Mutating a nanobody against a YciI family protein

The target is a YciI family protein from the bacterial family Phyllobacteriaceae. The site is a mostly helical surface, bordered by loops and a strand, where charged side chains surround a patch of alanines and leucines.

The target sequence: MPKWADYVKESRERGSLAAEYFIVRSRPSAPPEKLKEVLPRHLDYQLKLQDAHKLVFAGPLSDESLEEMLGEGMMVYRATSEKEARALADADPMHAEGARSYTMRRWLINEGHIPNALRPLLDR

The starting nanobody: QVQLVESGGGLVQPGGSLRLSCAASGFTVSDTPMAWFRQAPGKEREGVSWLFSSDDFTTYVDSVKDRFTISRHNANNTVYLQMNMLKPEDTAIYYCAAADDSSGTVRTRPSYYWGQGTQVTVSS

Predicted complex (target, then binder):
């Protein structure tokens, strides 16, 4: 099993984008009233992270049937360490105030339409 | 062994200023997300300001925005909270917090190392 850092290095040597991010999957862990109470502070936090280029994407996920929204969301953070990424997630009012729980993993973006569309502009 | 020692609290009149200090040992503040929390009488402990590690990104609760400034001084391994335009509602025990990275697969609440706190009282 390769270490994550070695896999990233190999990807860069092959010429992939190798852009490193953290995925947070967040789920309700409190009654709907608590989530509703916290939501305005959460949305304000998301805007602050977005403006600081720490939040790349955020939004809800459907369930696996593709037909229902059961409360799960996903955030993609730009951070230089796991400790920083966890601090960003922990400071989210939804997590800090116990309205939601989350899991985290690394995501290495090697290819994609958006990265490919940006390459000609970055070379200029 | 992680230790956090707060100082600089005290009694101040409304409109006054205080600077809290948090001397850290057992880790390097430059590599660790840091935060200040406060607990007013009869209330739950709440986050006040956060300093994230990679680019010194900071954020604040709205009630202290533009009045409080979190900073660090890496040479003496210390984090500060400059508090200006203090109001009676800022009266609380203030705690320094350092992010830890102890975690399971699911994180249900934030985990920090804590100092013992320093009292700030704002009254005329």
């Amino acid at each position: 099993m390769p270490k994550w850092a070695d896999y990233v290095k190999e990807s860069r040597e092959r010429g992939s984008l190798a852009a490193e991010y953290f995925i947070v999957r967040s789920r309700p862990s409190a009654p709907p009233e608590k989530l509703k109470e916290v939501l305005p502070r959460h949305l304000d936090y998301q805007l602050k992270l977005q403006d600081a280029h720490k939040l790349v994407f955020a939004g809800p996920l459907s369930d696996e049937s593709l037909e229902e929204m059961l409360g799960e969301g996903m955030m993609v953070y730009r951070a230089t360490s796991e400790k920083e990424a966890r601090a960003l997630a922990d400071a989210d009012p939804m997590h800090a105030e116990g309205a939601r729980s989350y899991t985290m993993r690394r995501w290495l973006i090697n290819e994609g339409h958006i990265p490919n569309a940006l390459r000609p502009l970055l070379d200029r | 062994q992680v230790q956090l020692v707060e100082s600089g609290g005290g009694l101040v009149q409304p409109g006054g200023s205080l600077r809290l200090s948090c001397a850290a040992s057992g880790f390097t503040v430059s590599d660790t997300p840091m935060a200040w929390f406060r607990q007013a009488p009869g209330k739950e402990r709440e986050g006040v300001s956060w300093l994230f590690s990679s680019d010194d990104f900071t954020t604040y609760v709205d009630s202290v925005k533009d009045r409080f400034t979190i900073s660090r001084h890496n040479a003496n391994n210390t984090v500060y909270l400059q508090m200006n335009m203090l109001k009676p509602e800022d009266t609380a025990i203030y705690y320094c917090a350092a992010a830890d990275d102890s975690s399971g697969t699911v994180r249900t609440r934030p985990s920090y190392y804590w100092g013992q706190g320093t009292q700030v009282t704002v009254s005329s």

All structures and outcomes here are computed, so every effect on binding is a prediction and none is a measurement. Each trial makes one mutation in the nanobody and is compared with the working design, the best so far. Residues are numbered sequentially, without an antibody scheme.

What does Ser53→Lys do in CDR2, where the serine only grazes the target's Glu84? It ranks far lower than the start, and no reliable bound arrangement emerges. Opposite charges might have paired, but this spot probably has little room for a long side chain.

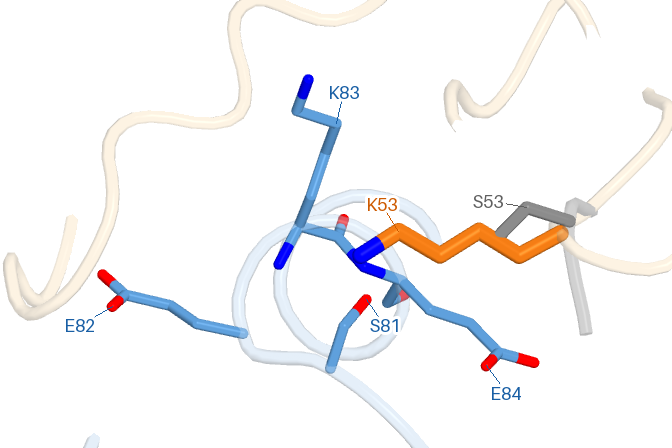
Ser53→Lys laid onto the earlier pose near target Lys83 and Glu84, with the old side chain gray, the new one orange and target residues blue. These views use one predicted model apiece and draw its polar contacts as dashes; the text follows the consensus of the predictions, so the two can differ.

Arg107 in CDR3 forms a salt bridge with the target's Asp90, lies near the like-charged Arg86, and meets Tyr102 through packing and a backbone hydrogen bond. How does Arg107→Ile fare? It comes out far behind in the prediction, with no dependable pose. A short, branched side chain may lack the reach this position needs.

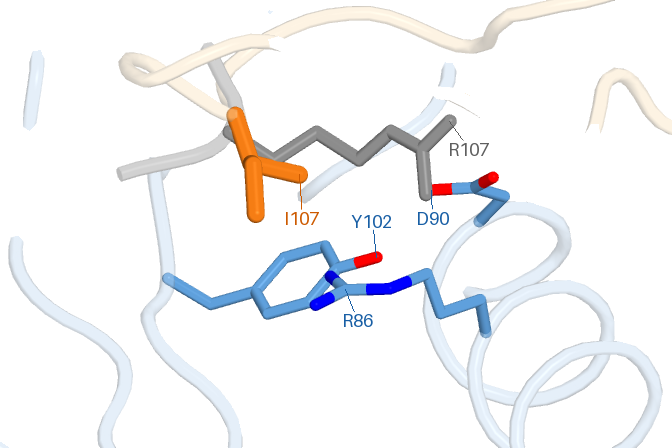
Arg107→Ile laid onto the earlier pose, with target Arg86, Asp90 and Tyr102.

And Arg107→Tyr, which puts an aromatic ring in place of that same salt-bridging arginine? This also ranks far lower, and its placement is uncertain. Losing the charge pair may matter in this version of the nanobody, though there are no trustworthy contacts to confirm it.

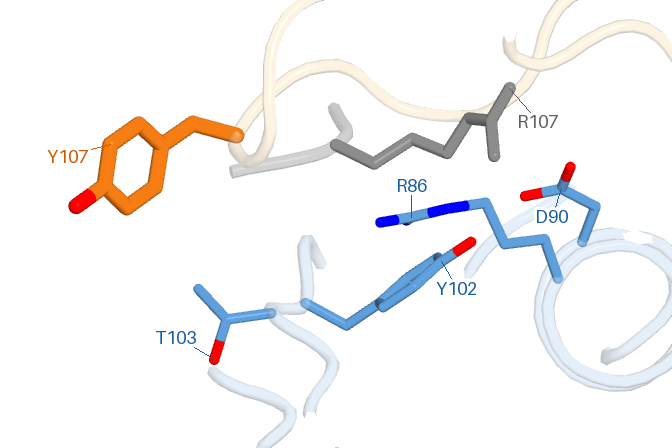
Arg107→Tyr laid onto the earlier pose beside target Arg86, Asp90 and Tyr102.

Phe57 in CDR2 rests against the target's Lys48, Leu49, Ala52 and Lys54. What follows from Phe57→Trp? The variant is expected to be a stronger binder and becomes the working design. Tryptophan keeps the same neighbors, and its broader ring probably covers them better, including the greasy stems of the lysines. Nearby, the binder's Ser53 gains a backbone hydrogen bond to target Glu84, while its Phe52 slips off target Ala91.

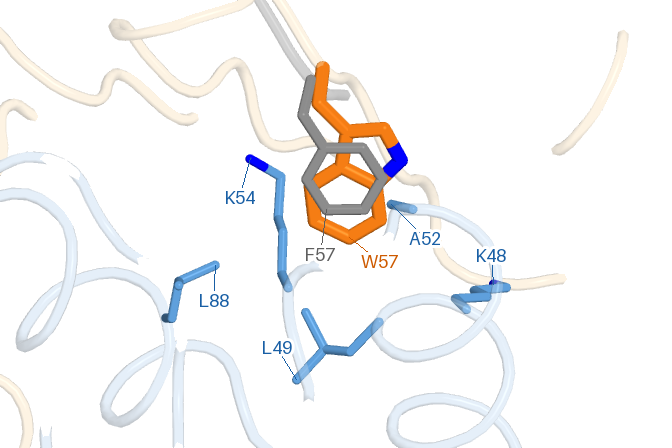
Phe57→Trp among target Lys48, Leu49, Ala52, Lys54 and Leu88.

What about Tyr112→Arg, at a CDR3 residue that just brushes the target's Asp90 and Ala91? It falls far behind in the prediction, leaving the pose in doubt. Such light contact explains little, but the ring may help support its own loop.

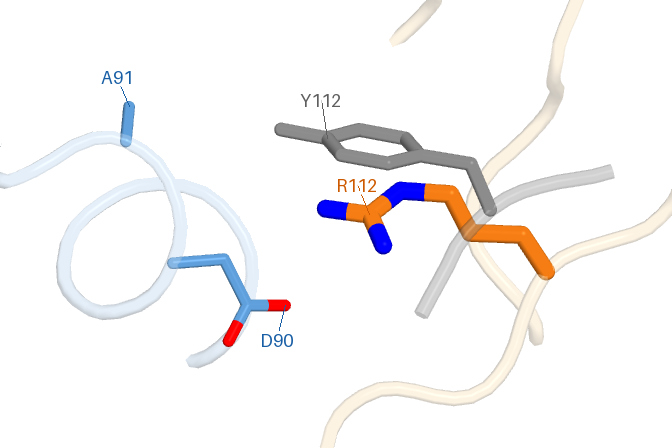
Tyr112→Arg beside target Asp90 and Ala91.

Thr108 in CDR3 leans on Ser101 of the target's strand. How does Thr108→Ala compare? It ranks lower. Alanine only skims the target's Arg100 and Ser101, suggesting that threonine's extra bulk helps seat the loop.

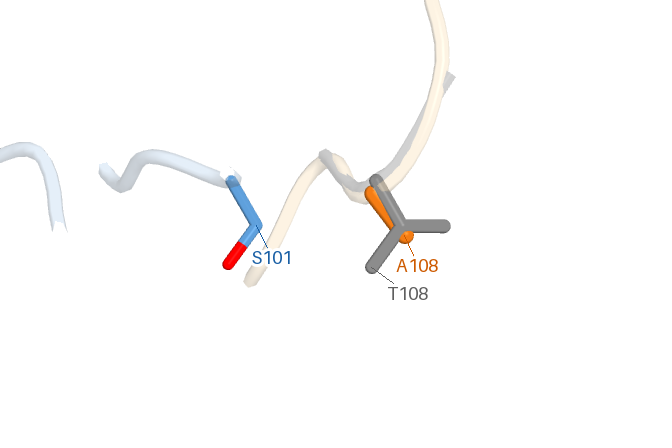
Thr108→Ala next to target Ser101.

What happens with Trp57→Val, where the ring lies across the target's Lys48, Leu49, Ala52 and Lys54? A much weaker binder is expected, and no convincing complex forms. Valine is hydrophobic too, but apparently too small to span this patch. The predicted order is tryptophan, phenylalanine, then valine, which tracks their size.

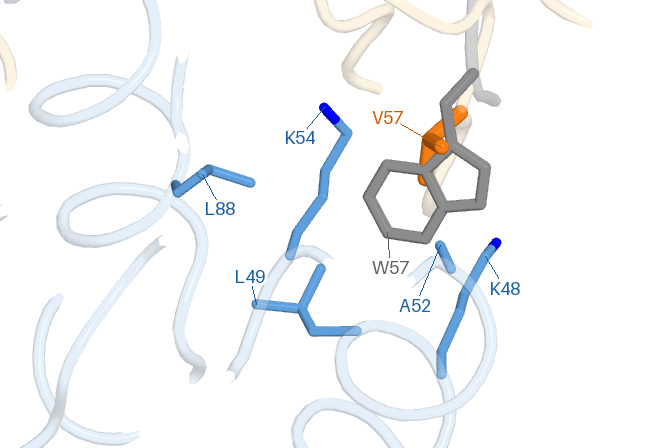
Trp57→Val with target Lys48, Leu49, Ala52, Lys54 and Leu88.

The binder's Ser53 now hydrogen bonds to target Glu84 through both backbone and side chain. Where does Ser53→Gly land? It comes out behind in the prediction. Glycine hardly reaches Glu84, the binder's Ser54 loses its hold on target Thr80 and Glu84, and its Pro33 also leaves Glu84. Binder Phe52 regains target Ala91, but the likely net effect is a looser CDR2.

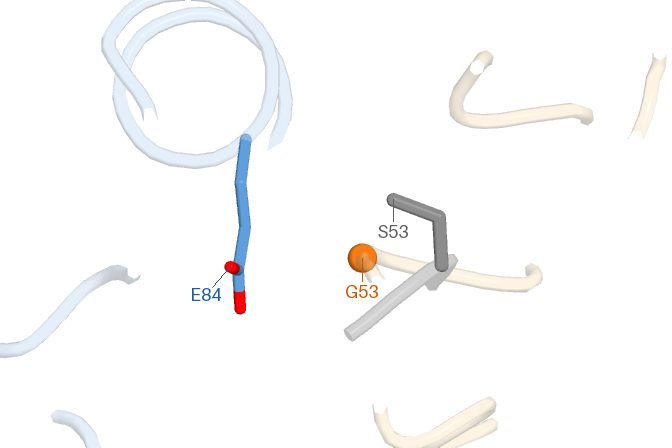
Ser53→Gly beside target Glu84.

Phe52 in CDR2 sits on the target's Glu84, Ala87 and Leu88. What comes of Phe52→Arg? It ranks far lower, with no credible pose. Despite the nearby glutamate, this patch is largely nonpolar, and burying a charge there is probably costly.

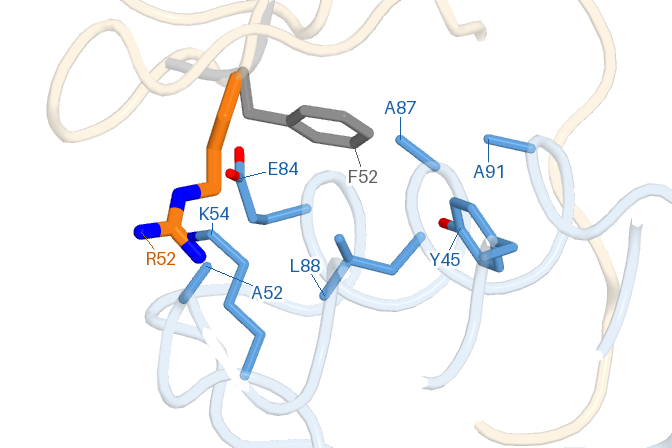
Phe52→Arg laid onto the earlier pose, with target Glu84, Ala87, Leu88 and Ala91.

How does Arg107→Tyr behave with Trp57 in place, the arginine still pairing with target Asp90, neighboring Arg86 and gripping Tyr102? It ranks about level, so the arginine stays. Tyrosine keeps the packing and backbone bond with Tyr102 and rests against Arg86. Plausibly that contact, plus relief from charge repulsion, offsets the lost salt bridge. The same mutation can evidently fare very differently in different backgrounds.

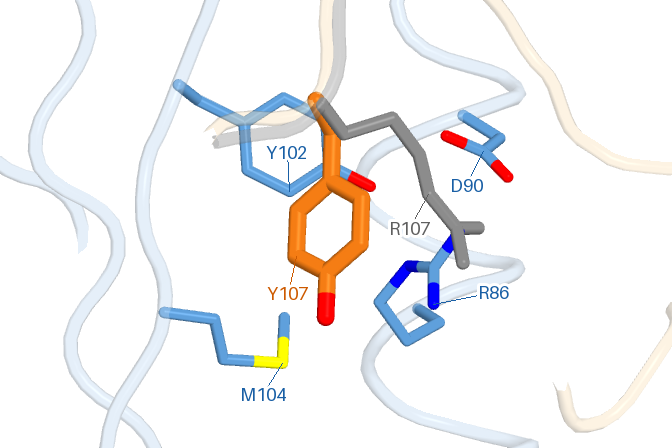
Arg107→Tyr among target Arg86, Asp90, Tyr102 and Met104.

Pro110 in CDR3 nestles against the target's Asp90, His95 and Ala96. What is the effect of Pro110→Phe? The variant is expected to be a much weaker binder. Phenylalanine still meets Asp90 and Ala96, and trades His95 for Ala91. That modest swap hardly explains the drop, so proline's hold on the loop's shape may be what counts.

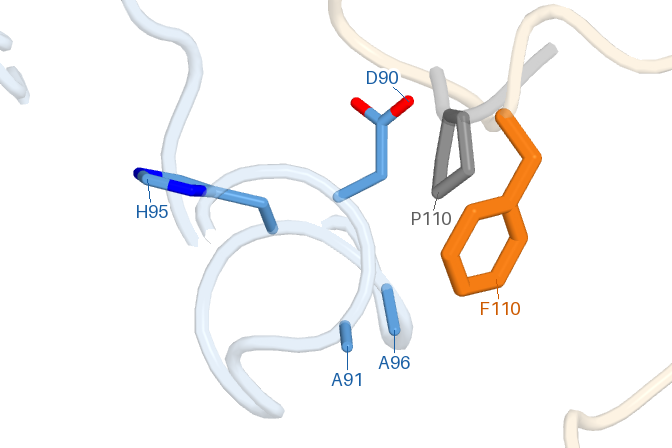
Pro110→Phe with target Asp90, Ala91, His95 and Ala96.

What if the serine hydrogen bonded to target Glu84 changes by Ser53→Ile? It ranks far lower, and the nanobody finds no clear position. Isoleucine adds bulk and has no hydroxyl. Taken with lysine and glycine, this suggests the spot suits something both small and polar.

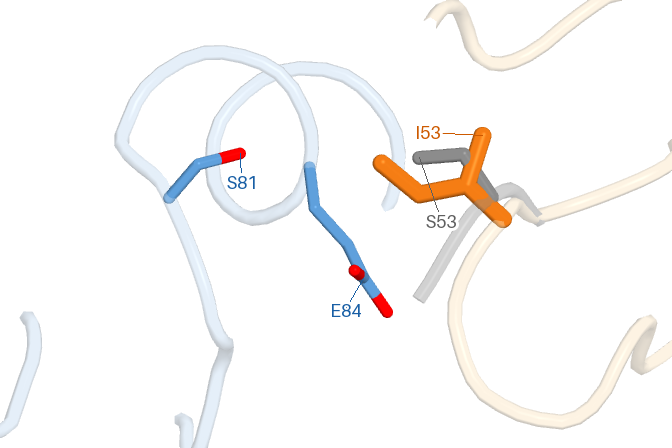
Ser53→Ile near target Ser81 and Glu84.

Asp31 in CDR1 makes only glancing contact with the target's Lys83. How does Asp31→Asn do? It comes out far behind in the prediction. Asparagine touches Lys83 just as lightly, so the contacts give no explanation. A longer-range attraction between the acid and the lysine may have been lost.

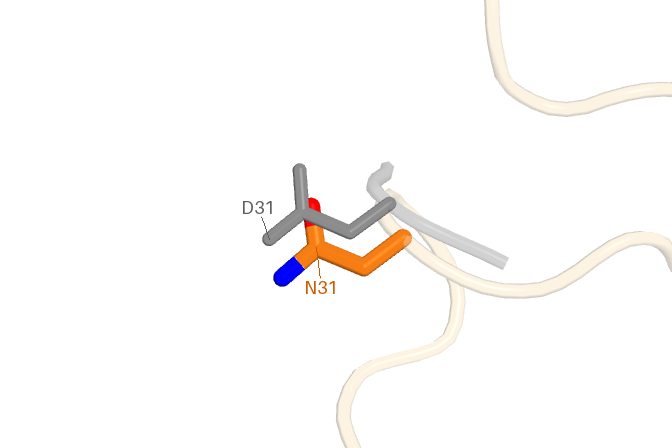
Asp31→Asn, with no target residue close enough to draw.

Ser54 in CDR2 touches the target's Thr80 and hydrogen bonds to Glu84. Where does Ser54→Asp place? It ranks higher and joins the working design. Aspartate hydrogen bonds to both the backbone and side chain of Thr80, packs against Thr80 and Glu84, and bonds to Glu84 through its own backbone. These ties seem to outweigh having two acids close together, as well as a lost salt bridge between binder Asp62 and target Lys48.

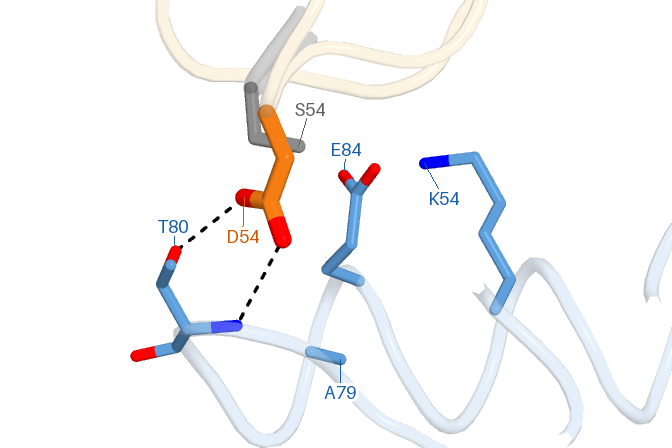
Ser54→Asp with target Lys54, Ala79, Thr80 and Glu84.

Ser103 in CDR3 lies at the fringe of the target's Glu82 and Arg86. What does Ser103→Glu bring? It comes out ahead in the prediction and is carried forward. The glutamate makes no lasting target contact, so its effect is probably indirect. The binder's Asp31 gains a salt bridge and a backbone hydrogen bond with target Lys83. CDR3 also shifts: its Thr108 takes over the backbone bond to target Tyr102 from Arg107, which stops packing there, and its Val106 leaves target Thr103.

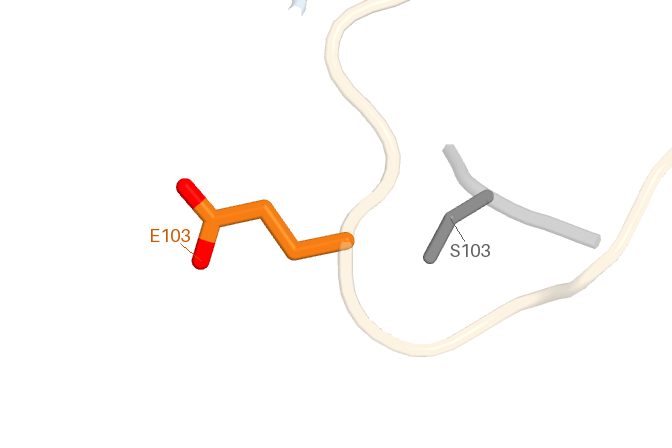
Ser103→Glu, with the old binder laid onto the new pose and no target residue close enough to draw.

Trp50 in CDR2 covers the target's Ala91. What is the result of Trp50→Met? A much weaker binder is expected, with no well-defined pose. A slim, flexible chain probably cannot replace the broad ring over so small a target residue.

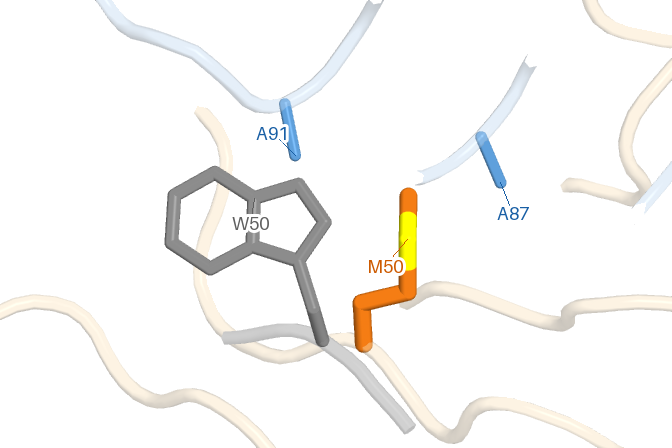
Trp50→Met near target Ala87 and Ala91.

And Asp101→Pro, at a CDR3 residue in faint contact with the target's Lys83? It ranks far lower, and its docking is unreliable. Proline removes a negative charge and restricts the backbone, and either change could be responsible.

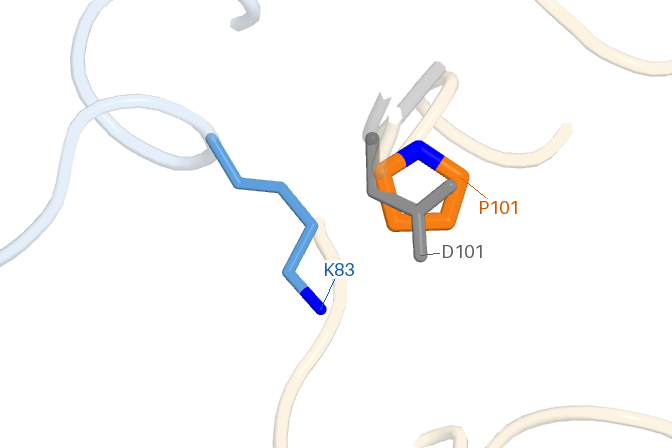
Asp101→Pro laid onto the earlier pose beside target Lys83.

The best design overall carries Phe57→Trp, Ser54→Asp and Ser103→Glu. It ranks far higher than the start, and its interface is predicted with confidence.

The final sequence: QVQLVESGGGLVQPGGSLRLSCAASGFTVSDTPMAWFRQAPGKEREGVSWLFSDDDWTTYVDSVKDRFTISRHNANNTVYLQMNMLKPEDTAIYYCAAADDSEGTVRTRPSYYWGQGTQVTVSS

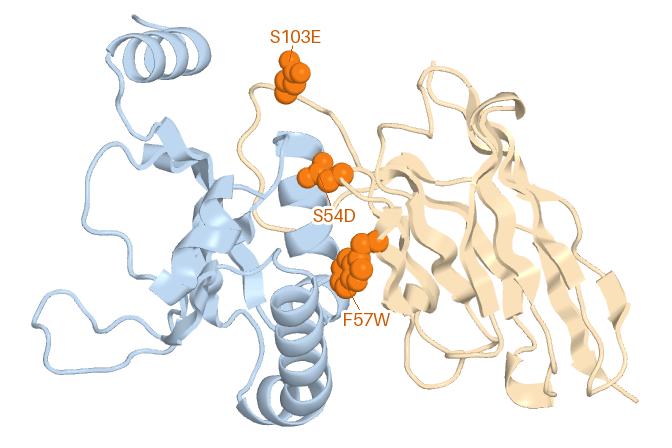
The whole final complex, with the target pale blue, the binder pale orange and the side chains that differ from the start as orange spheres.

For this target, the predictions favor large aromatic rings on the nonpolar patches: binder Trp57 across the target's Lys48, Leu49, Ala52 and Lys54, Phe52 on its Ala87 and Leu88, and Trp50 on its Ala91. Beside these they favor hydrogen bonding partners, with a small serine at binder position 53 for target Glu84 and an aspartate at 54 for target Thr80. The target's Lys83 is best met by an acid at binder position 31.

In CDR3, the predictions favor keeping Asp101, Thr108, Pro110 and Tyr112, with a glutamate at 103 that seems to act indirectly. Position 107, facing target Arg86 and Asp90, suits arginine, though tyrosine matched it in the design whose only other change was Trp57. The changes to avoid are shrinking the rings, adding bulk at 53, disturbing the prolines' placement in CDR3, and introducing a positive charge at 52, 53 or 112 just because a target acid lies nearby.